User: The target is a flavodoxin-like domain-containing protein from Candidatus Poseidoniales.

Target sequence: MIEKENQIGIYYGSQTGNAELLASDAGALATAYGFENKVAGLDEISVEEFSQNKFVIICTSTWGDGEQPDNAQEMYDMISEVSNDALSGTHFAVLGIGDTAFEMFCESAREWDSLLEQKGGLRTFERAECDVDYEDEADEWLVSTLELMKTEQEKED

Starting minibinder: QIREIREAVRRAFQQLAEDLLELARRARGNRKMRRAYIRMLRRMARAYAAFLEEIRRAAEENQ

Predicted complex (target, then binder):
Amino acid sequence: MIEKENQIGIYYGSQTGNAELLASDAGALATAYGFENKVAGLDEISVEEFSQNKFVIICTSTWGDGEQPDNAQEMYDMISEVSNDALSGTHFAVLGIGDTAFEMFCESAREWDSLLEQKGGLRTFERAECDVDYEDEADEWLVSTLELMKTEQEKED
Amino acid sequence: QIREIREAVRRAFQQLAEDLLELARRARGNRKMRRAYIRMLRRMARAYAAFLEEIRRAAEENQ
């Protein structure tokens, strides 16, 4: 069995900074749950670093016509090219924010959620698709997600 | 030492967050109260994240 690092990678794709702020909130909450964690933009890490985590949280906003945020596109393309078992042993959850006025609502989050599962990741919690007034919904989702990830971490003890 | 103090601050934040989470769980029949506890937790998380970023930035400038 390939061991993953017992930590959470909390990675964001953000054009306007809102997903970055949510990722920062996620990191602070993860620390409160006792997780070692790293918050970083998807453009600030390598595929190897992405793939080493036992837990991954993706915070992403939908940009333009459903495109990945500028800081997320290269990593999305690189992860699309890894083997379909590269994320075996990784537990993930995706937090998306967008605007229901647009037809491609939360498309970036949908794409990441699908991609991580395709590469062998195990979904911890259903992805969130938050509208423009997202803070309370995102807070509840983060608490729920981290509780589930903590339960999974404790199975090895 | 500064590293030990930072760790003690982290543990204190974690304990307060755990207490707020417990309060939120106990308030499951009172949506307004539960929401207030979770909003407080979010405000604390944002303040703590800002603190960590300031410390990280200051450490890099001294390198």

Model: All structures and binding outcomes here are computed predictions, not measurements.

User: What does R42K + N62Q do on the binder's second helix?

Model: The starting binder has no reliable placement, so its contacts are unknown. The variant is a large predicted gain and becomes the parent. Lys42 rests against target Asp25 and Leu29 and forms salt bridges with Asp25 and Asp139, while Gln62 makes no lasting contact. The lysine, linking acidic side chains, is the likelier cause, though neither edit is isolated.

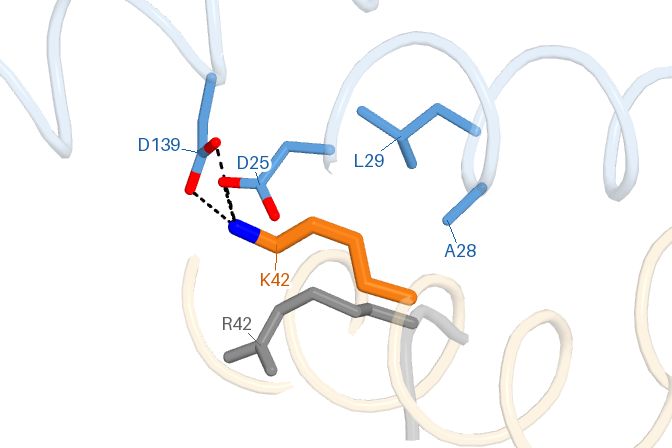
R42K near target Asp25, Ala28, Leu29 and Asp139, with the old binder overlaid on the new pose, the old side chain gray, the new orange and target residues blue. Only one of the repeated predictions is pictured each time, with dashes for its possible hydrogen bonds; the description keeps to bonds found in a majority of the models.

User: What about A17D + R39I?

Model: Ala17, on the first helix, sits against target Ala32, and Arg39 grazes target Asp136. The pair is predicted to bind much worse. Asp17 still meets Ala32, but Ile39 has no stable partner, and binder Phe13 loses target Thr31 and Ala32. Placing a carboxylate against a nonpolar patch is probably costly.

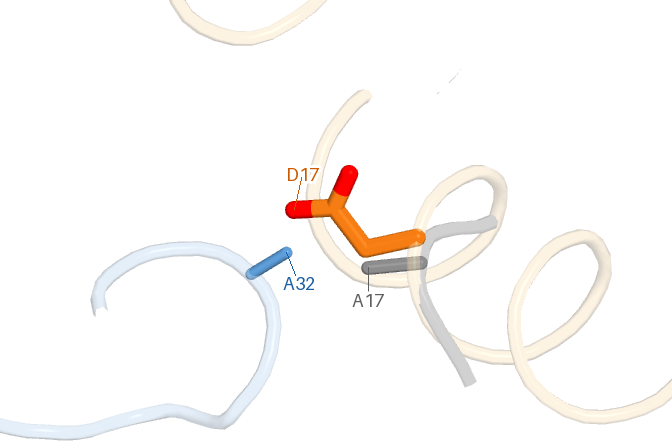
A17D beside target Ala32.

User: And R25F + K42R?

Model: Binder Arg25 pairs with target Glu147, and Lys42 with target Asp25 and Asp139. This variant is far less likely to bind, by the model, and has no dependable pose. Phenylalanine cannot form a salt bridge, and arginine may fit the aspartates less well, so either edit could contribute.

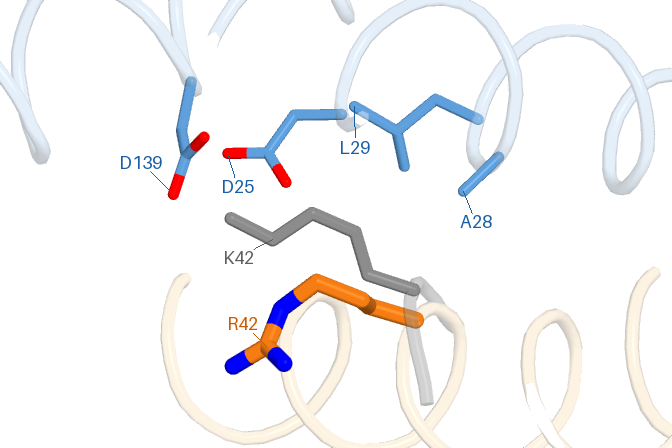
K42R overlaid on the parent's pose, with target Asp25, Ala28, Leu29 and Asp139.

User: How does A45G + R46Y fare?

Model: On the second helix, Ala45 contacts target Ala28, while Arg46 hydrogen-bonds to target Ser24 and pairs with Asp25. The change is computed to be favorable, and both edits join the parent. Tyr46 hydrogen-bonds to the side chains and backbone of target Ser24 and Asp25 and lies against Ser24 and Ala28. Gly45 only brushes target Ala28 and Thr31, perhaps giving the ring room to settle.

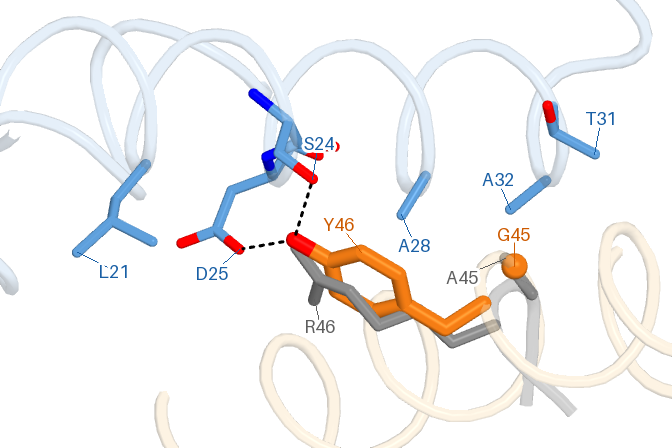
A45G + R46Y with target Leu21, Ser24, Asp25, Ala28, Thr31 and Ala32.

User: What happens with L21I + A58L?

Model: Binder Leu21 leans on target Tyr33, and Ala58 is outside the interface. The edits are predicted to be harmless but bring no gain, so the parent stays. Ile21 keeps the Tyr33 contact, Leu58 stays free, and binder Tyr48 settles against target Thr31. A similar hydrophobic side chain apparently serves at position 21.

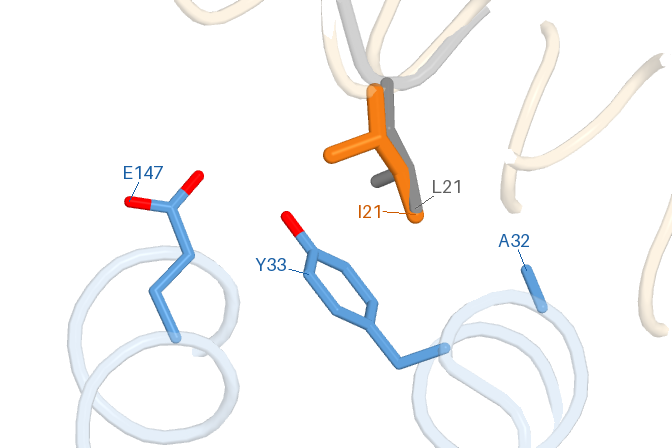
L21I near target Ala32, Tyr33 and Glu147.

User: And I38R + Y48R?

Model: Ile38 nestles against target Asp139 and Val143, and Tyr48 skims target Thr31. The result is a large predicted loss, with no reliable placement. A charged side chain may suit Val143 poorly, but there are no contacts to show which edit matters.

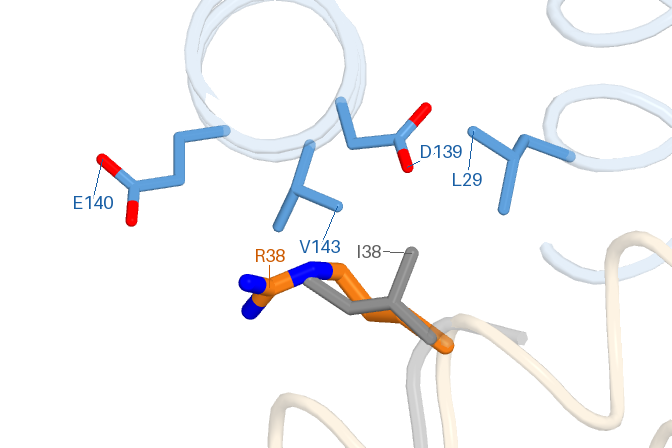
I38R with target Leu29, Asp139, Glu140 and Val143.

User: What does Y46I do alone?

Model: Tyr46 hydrogen-bonds to target Ser24 and Asp25 and covers Ala28. Replacing it is predicted to be harmful. Ile46 scarcely reaches Ala28, and binder Arg35 loses its packing against target Asp136. This suggests that tyrosine's reach and hydroxyl matter here.

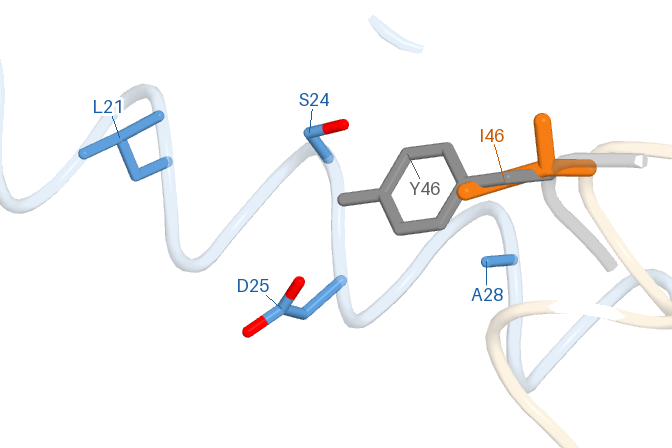
Y46I near target Leu21, Ser24, Asp25 and Ala28.

User: And G45F?

Model: Gly45 lightly touches target Ala28 and Thr31. Phenylalanine is computed to be strongly unfavorable. It presses against both, and some contacts appear elsewhere, but binder Phe13 leaves target Thr31 and Ala32, and binder Arg34 loses packing with target Glu140. The ring probably wedges into a tight gap and shifts the binder.

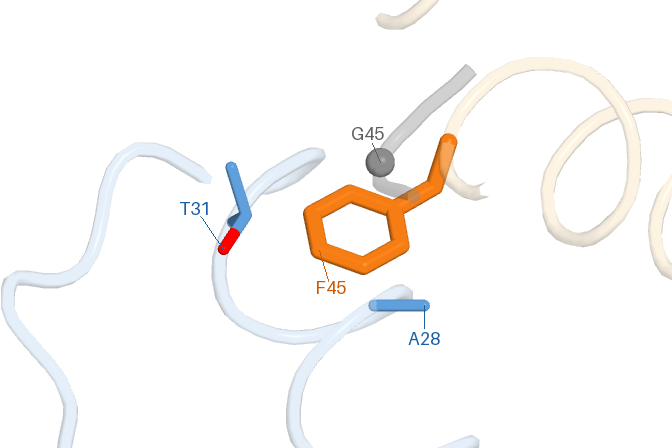
G45F beside target Ala28 and Thr31.

User: What about L41M + Y48W?

Model: Leu41 just reaches target Ala28, Leu29 and Ala32, and Tyr48 grazes target Thr31. The variant is predicted to bind worse. Met41 packs against target Leu29 and Tyr33, and Trp48 against Thr31, so the contacts don't explain the loss.

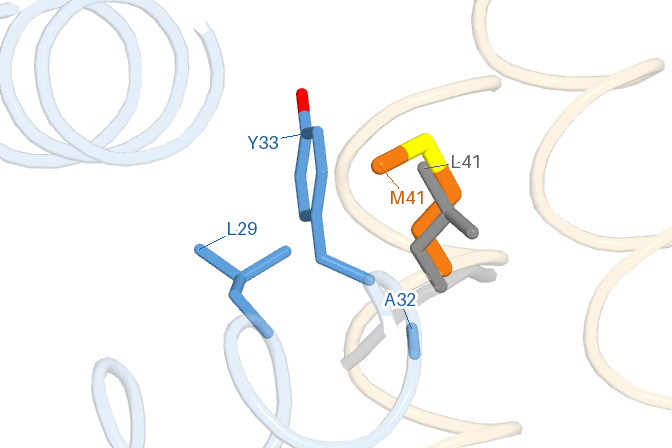
L41M with target Leu29, Ala32 and Tyr33.

User: How does R35Q + G45W compare?

Model: Arg35 forms a salt bridge with target Asp136, and Gly45 lies close to target Ala28 and Thr31. A large predicted loss follows, without a settled pose. Tryptophan plausibly crowds the gap as phenylalanine seems to, and neutral glutamine gives up the charge pairing.

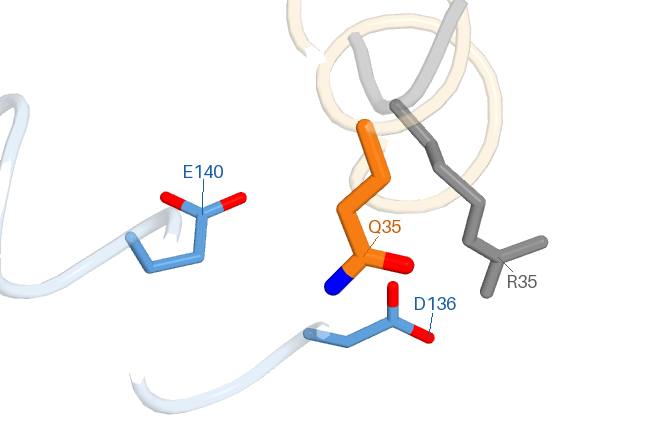
R35Q near target Asp136 and Glu140.

User: And R34S + I38M?

Model: Arg34 pairs with target Glu140, and Ile38 contacts target Asp139 and Val143. By the model, binding is much less likely. Met38 keeps those contacts and adds target Leu29, but Ser34 holds nothing, and binder Phe13 loses target Thr31 and Ala32. The missing salt bridge is a plausible cause.

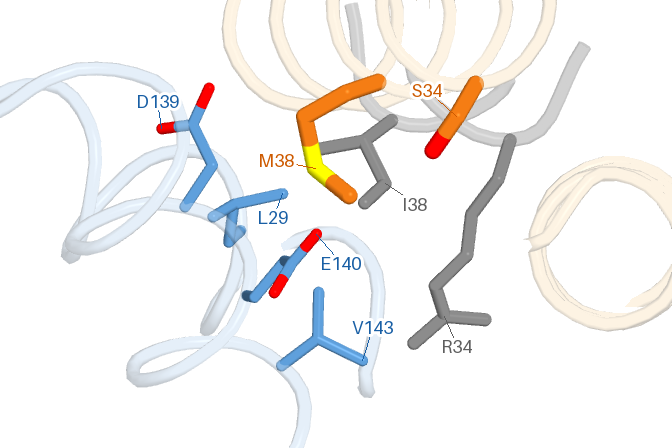
R34S + I38M with target Leu29, Asp139, Glu140 and Val143.

User: What does A17L + L21P do on the first helix?

Model: Ala17 meets target Ala32, and binder Leu21 meets target Tyr33. These edits are predicted to be very harmful. Leu17 reaches both target residues, but Pro21 disengages, binder Phe13 loses target Thr31, and binder Arg25 parts from target Glu147. Proline likely distorts the helix, and the larger leucine may add strain.

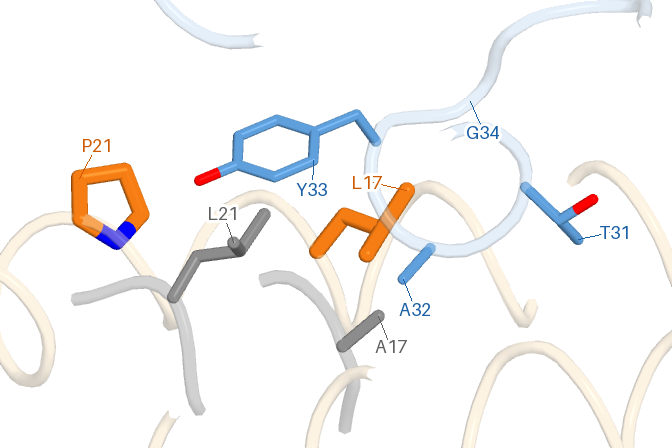
A17L + L21P near target Thr31, Ala32, Tyr33 and Gly34.

User: What about F13M + Y46E?

Model: Phe13 covers target Thr31 and Ala32, and Tyr46 hydrogen-bonds to target Ser24 and Asp25. Predicted binding is far worse. Met13 merely brushes Ala32, and Glu46 grazes target Ala28 without those hydrogen bonds. Losing both rings probably weakens packing, and Asp25 may repel the glutamate.

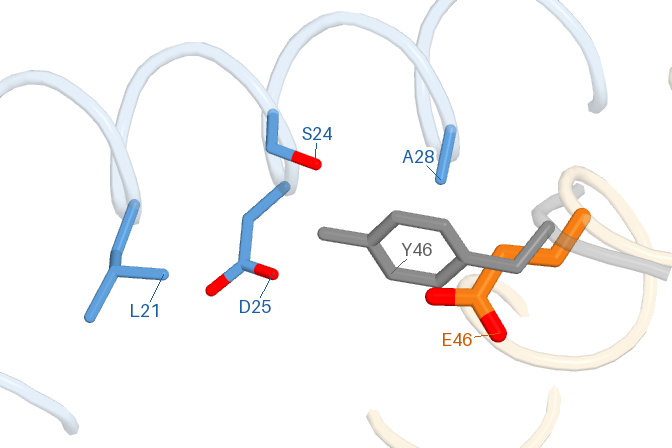
Y46E with target Leu21, Ser24, Asp25 and Ala28.

User: And R35E + Y46G?

Model: Arg35 pairs with target Asp136, while Tyr46 engages target Ser24, Asp25 and Ala28. The combination is computed to be unfavorable. Glu35 puts a like charge near Asp136, and Gly46 keeps only a faint touch on Ala28. Repulsion and lost hydrogen bonds could both contribute.

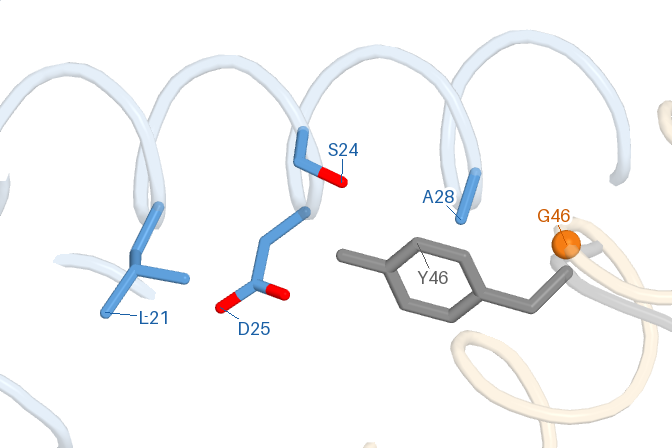
Y46G near target Leu21, Ser24, Asp25 and Ala28.

User: How does N30D + K42R fare?

Model: Asn30, in the binder's loop, has no lasting contact, and Lys42 bridges target Asp25 and Asp139. This is a predicted loss. Asp30 stays free, while Arg42 keeps its packing and the Asp139 salt bridge but loses the one to Asp25. Lysine seems better shaped to serve both, although the added loop charge may also matter.

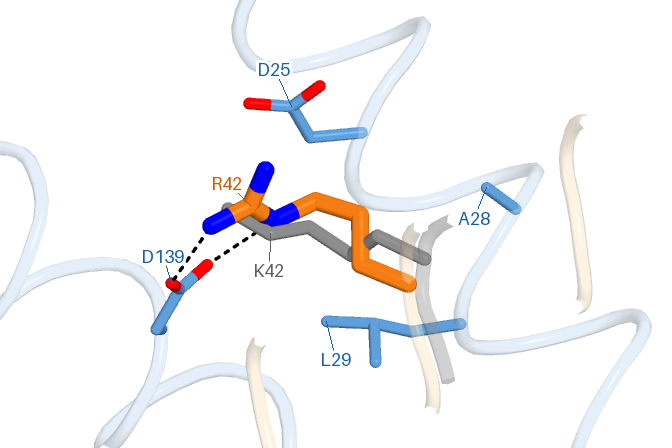
K42R with target Asp25, Ala28, Leu29 and Asp139.

User: What happens with R34V + Y48T?

Model: Arg34 forms a salt bridge with target Glu140, and Tyr48 skims target Thr31. The variant is predicted to bind much worse. Thr48 packs against Thr31, but Val34 finds no partner, and binder Phe13 loses target Thr31 and Ala32. New contacts from binder Arg10 and Gln14 to target Glu36 and Tyr33 apparently cannot compensate. Losing Arg34 again looks costly.

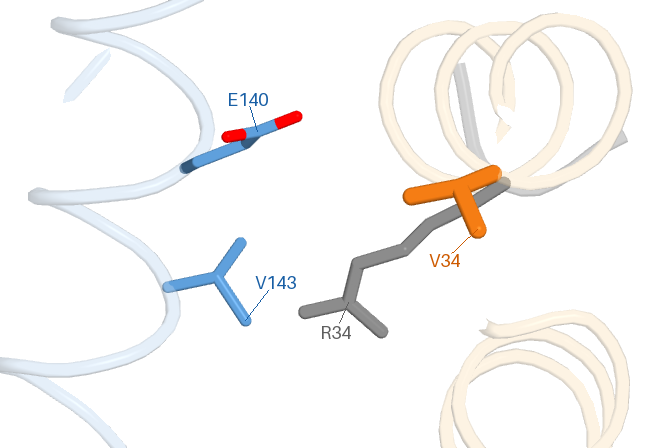
R34V near target Glu140 and Val143.

User: And E60A?

Model: Glu60, near the binder's C-terminus, has no stable target contact. The edit is computed to be neutral, and the parent stays. Ala60 is also out of contact, which probably explains why.

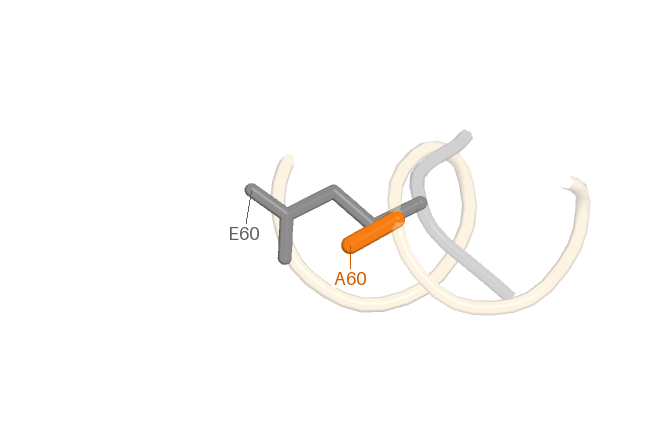
E60A, with no target residue close enough to draw.

User: What does A49I do?

Model: Ala49, on the second helix, makes no lasting target contact. Isoleucine is predicted to be helpful and is kept. It packs against target Thr31, likely because its larger hydrophobic side chain spans a gap that alanine cannot.

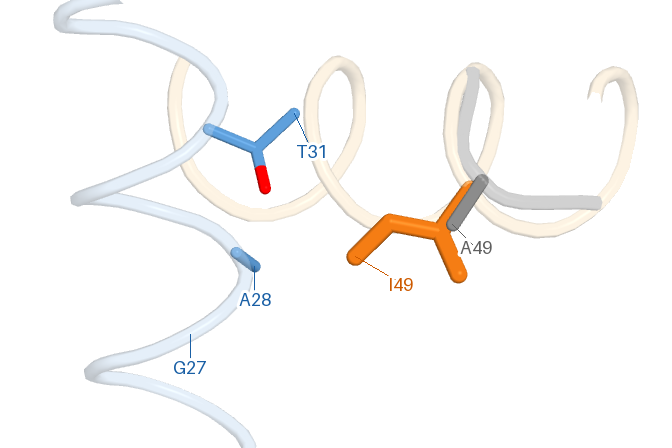
A49I near target Gly27, Ala28 and Thr31.

User: Which design is best overall?

Model: It carries R42K + A45G + R46Y + A49I + N62Q and is predicted to bind far better than the start, with a confidently modelled interface.

Final sequence: QIREIREAVRRAFQQLAEDLLELARRARGNRKMRRAYIRMLKRMGYAYIAFLEEIRRAAEEQQ

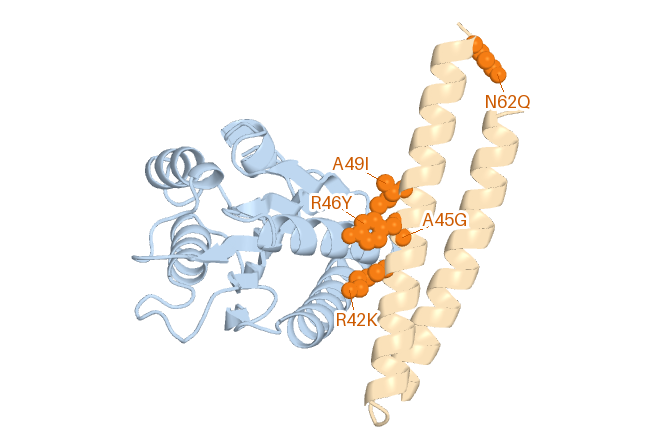
The final complex, with the target pale blue, the binder pale orange and side chains that differ from the start as orange spheres.

User: What does this target want from a binder?

Model: The predictions favor positive charges facing its acidic residues: binder Lys42 between target Asp25 and Asp139, and binder Arg25, Arg34 and Arg35 opposite target Glu147, Glu140 and Asp136, respectively. They also favor binder Tyr46, which combines packing with hydrogen bonds to target Ser24 and Asp25.

Nonpolar side chains complete the modelled interface. Binder Phe13, Ala17, Leu21, Tyr48 and Ile49 cover the target's Thr31 to Tyr33 stretch, and binder Ile38 meets target Val143. Binder position 45 appears best kept small.

The predictions argue against bulky rings at binder position 45, acidic residues at 17, 35 or 46, proline in the first helix, and removing salt bridges, though most of these lessons rest on paired edits.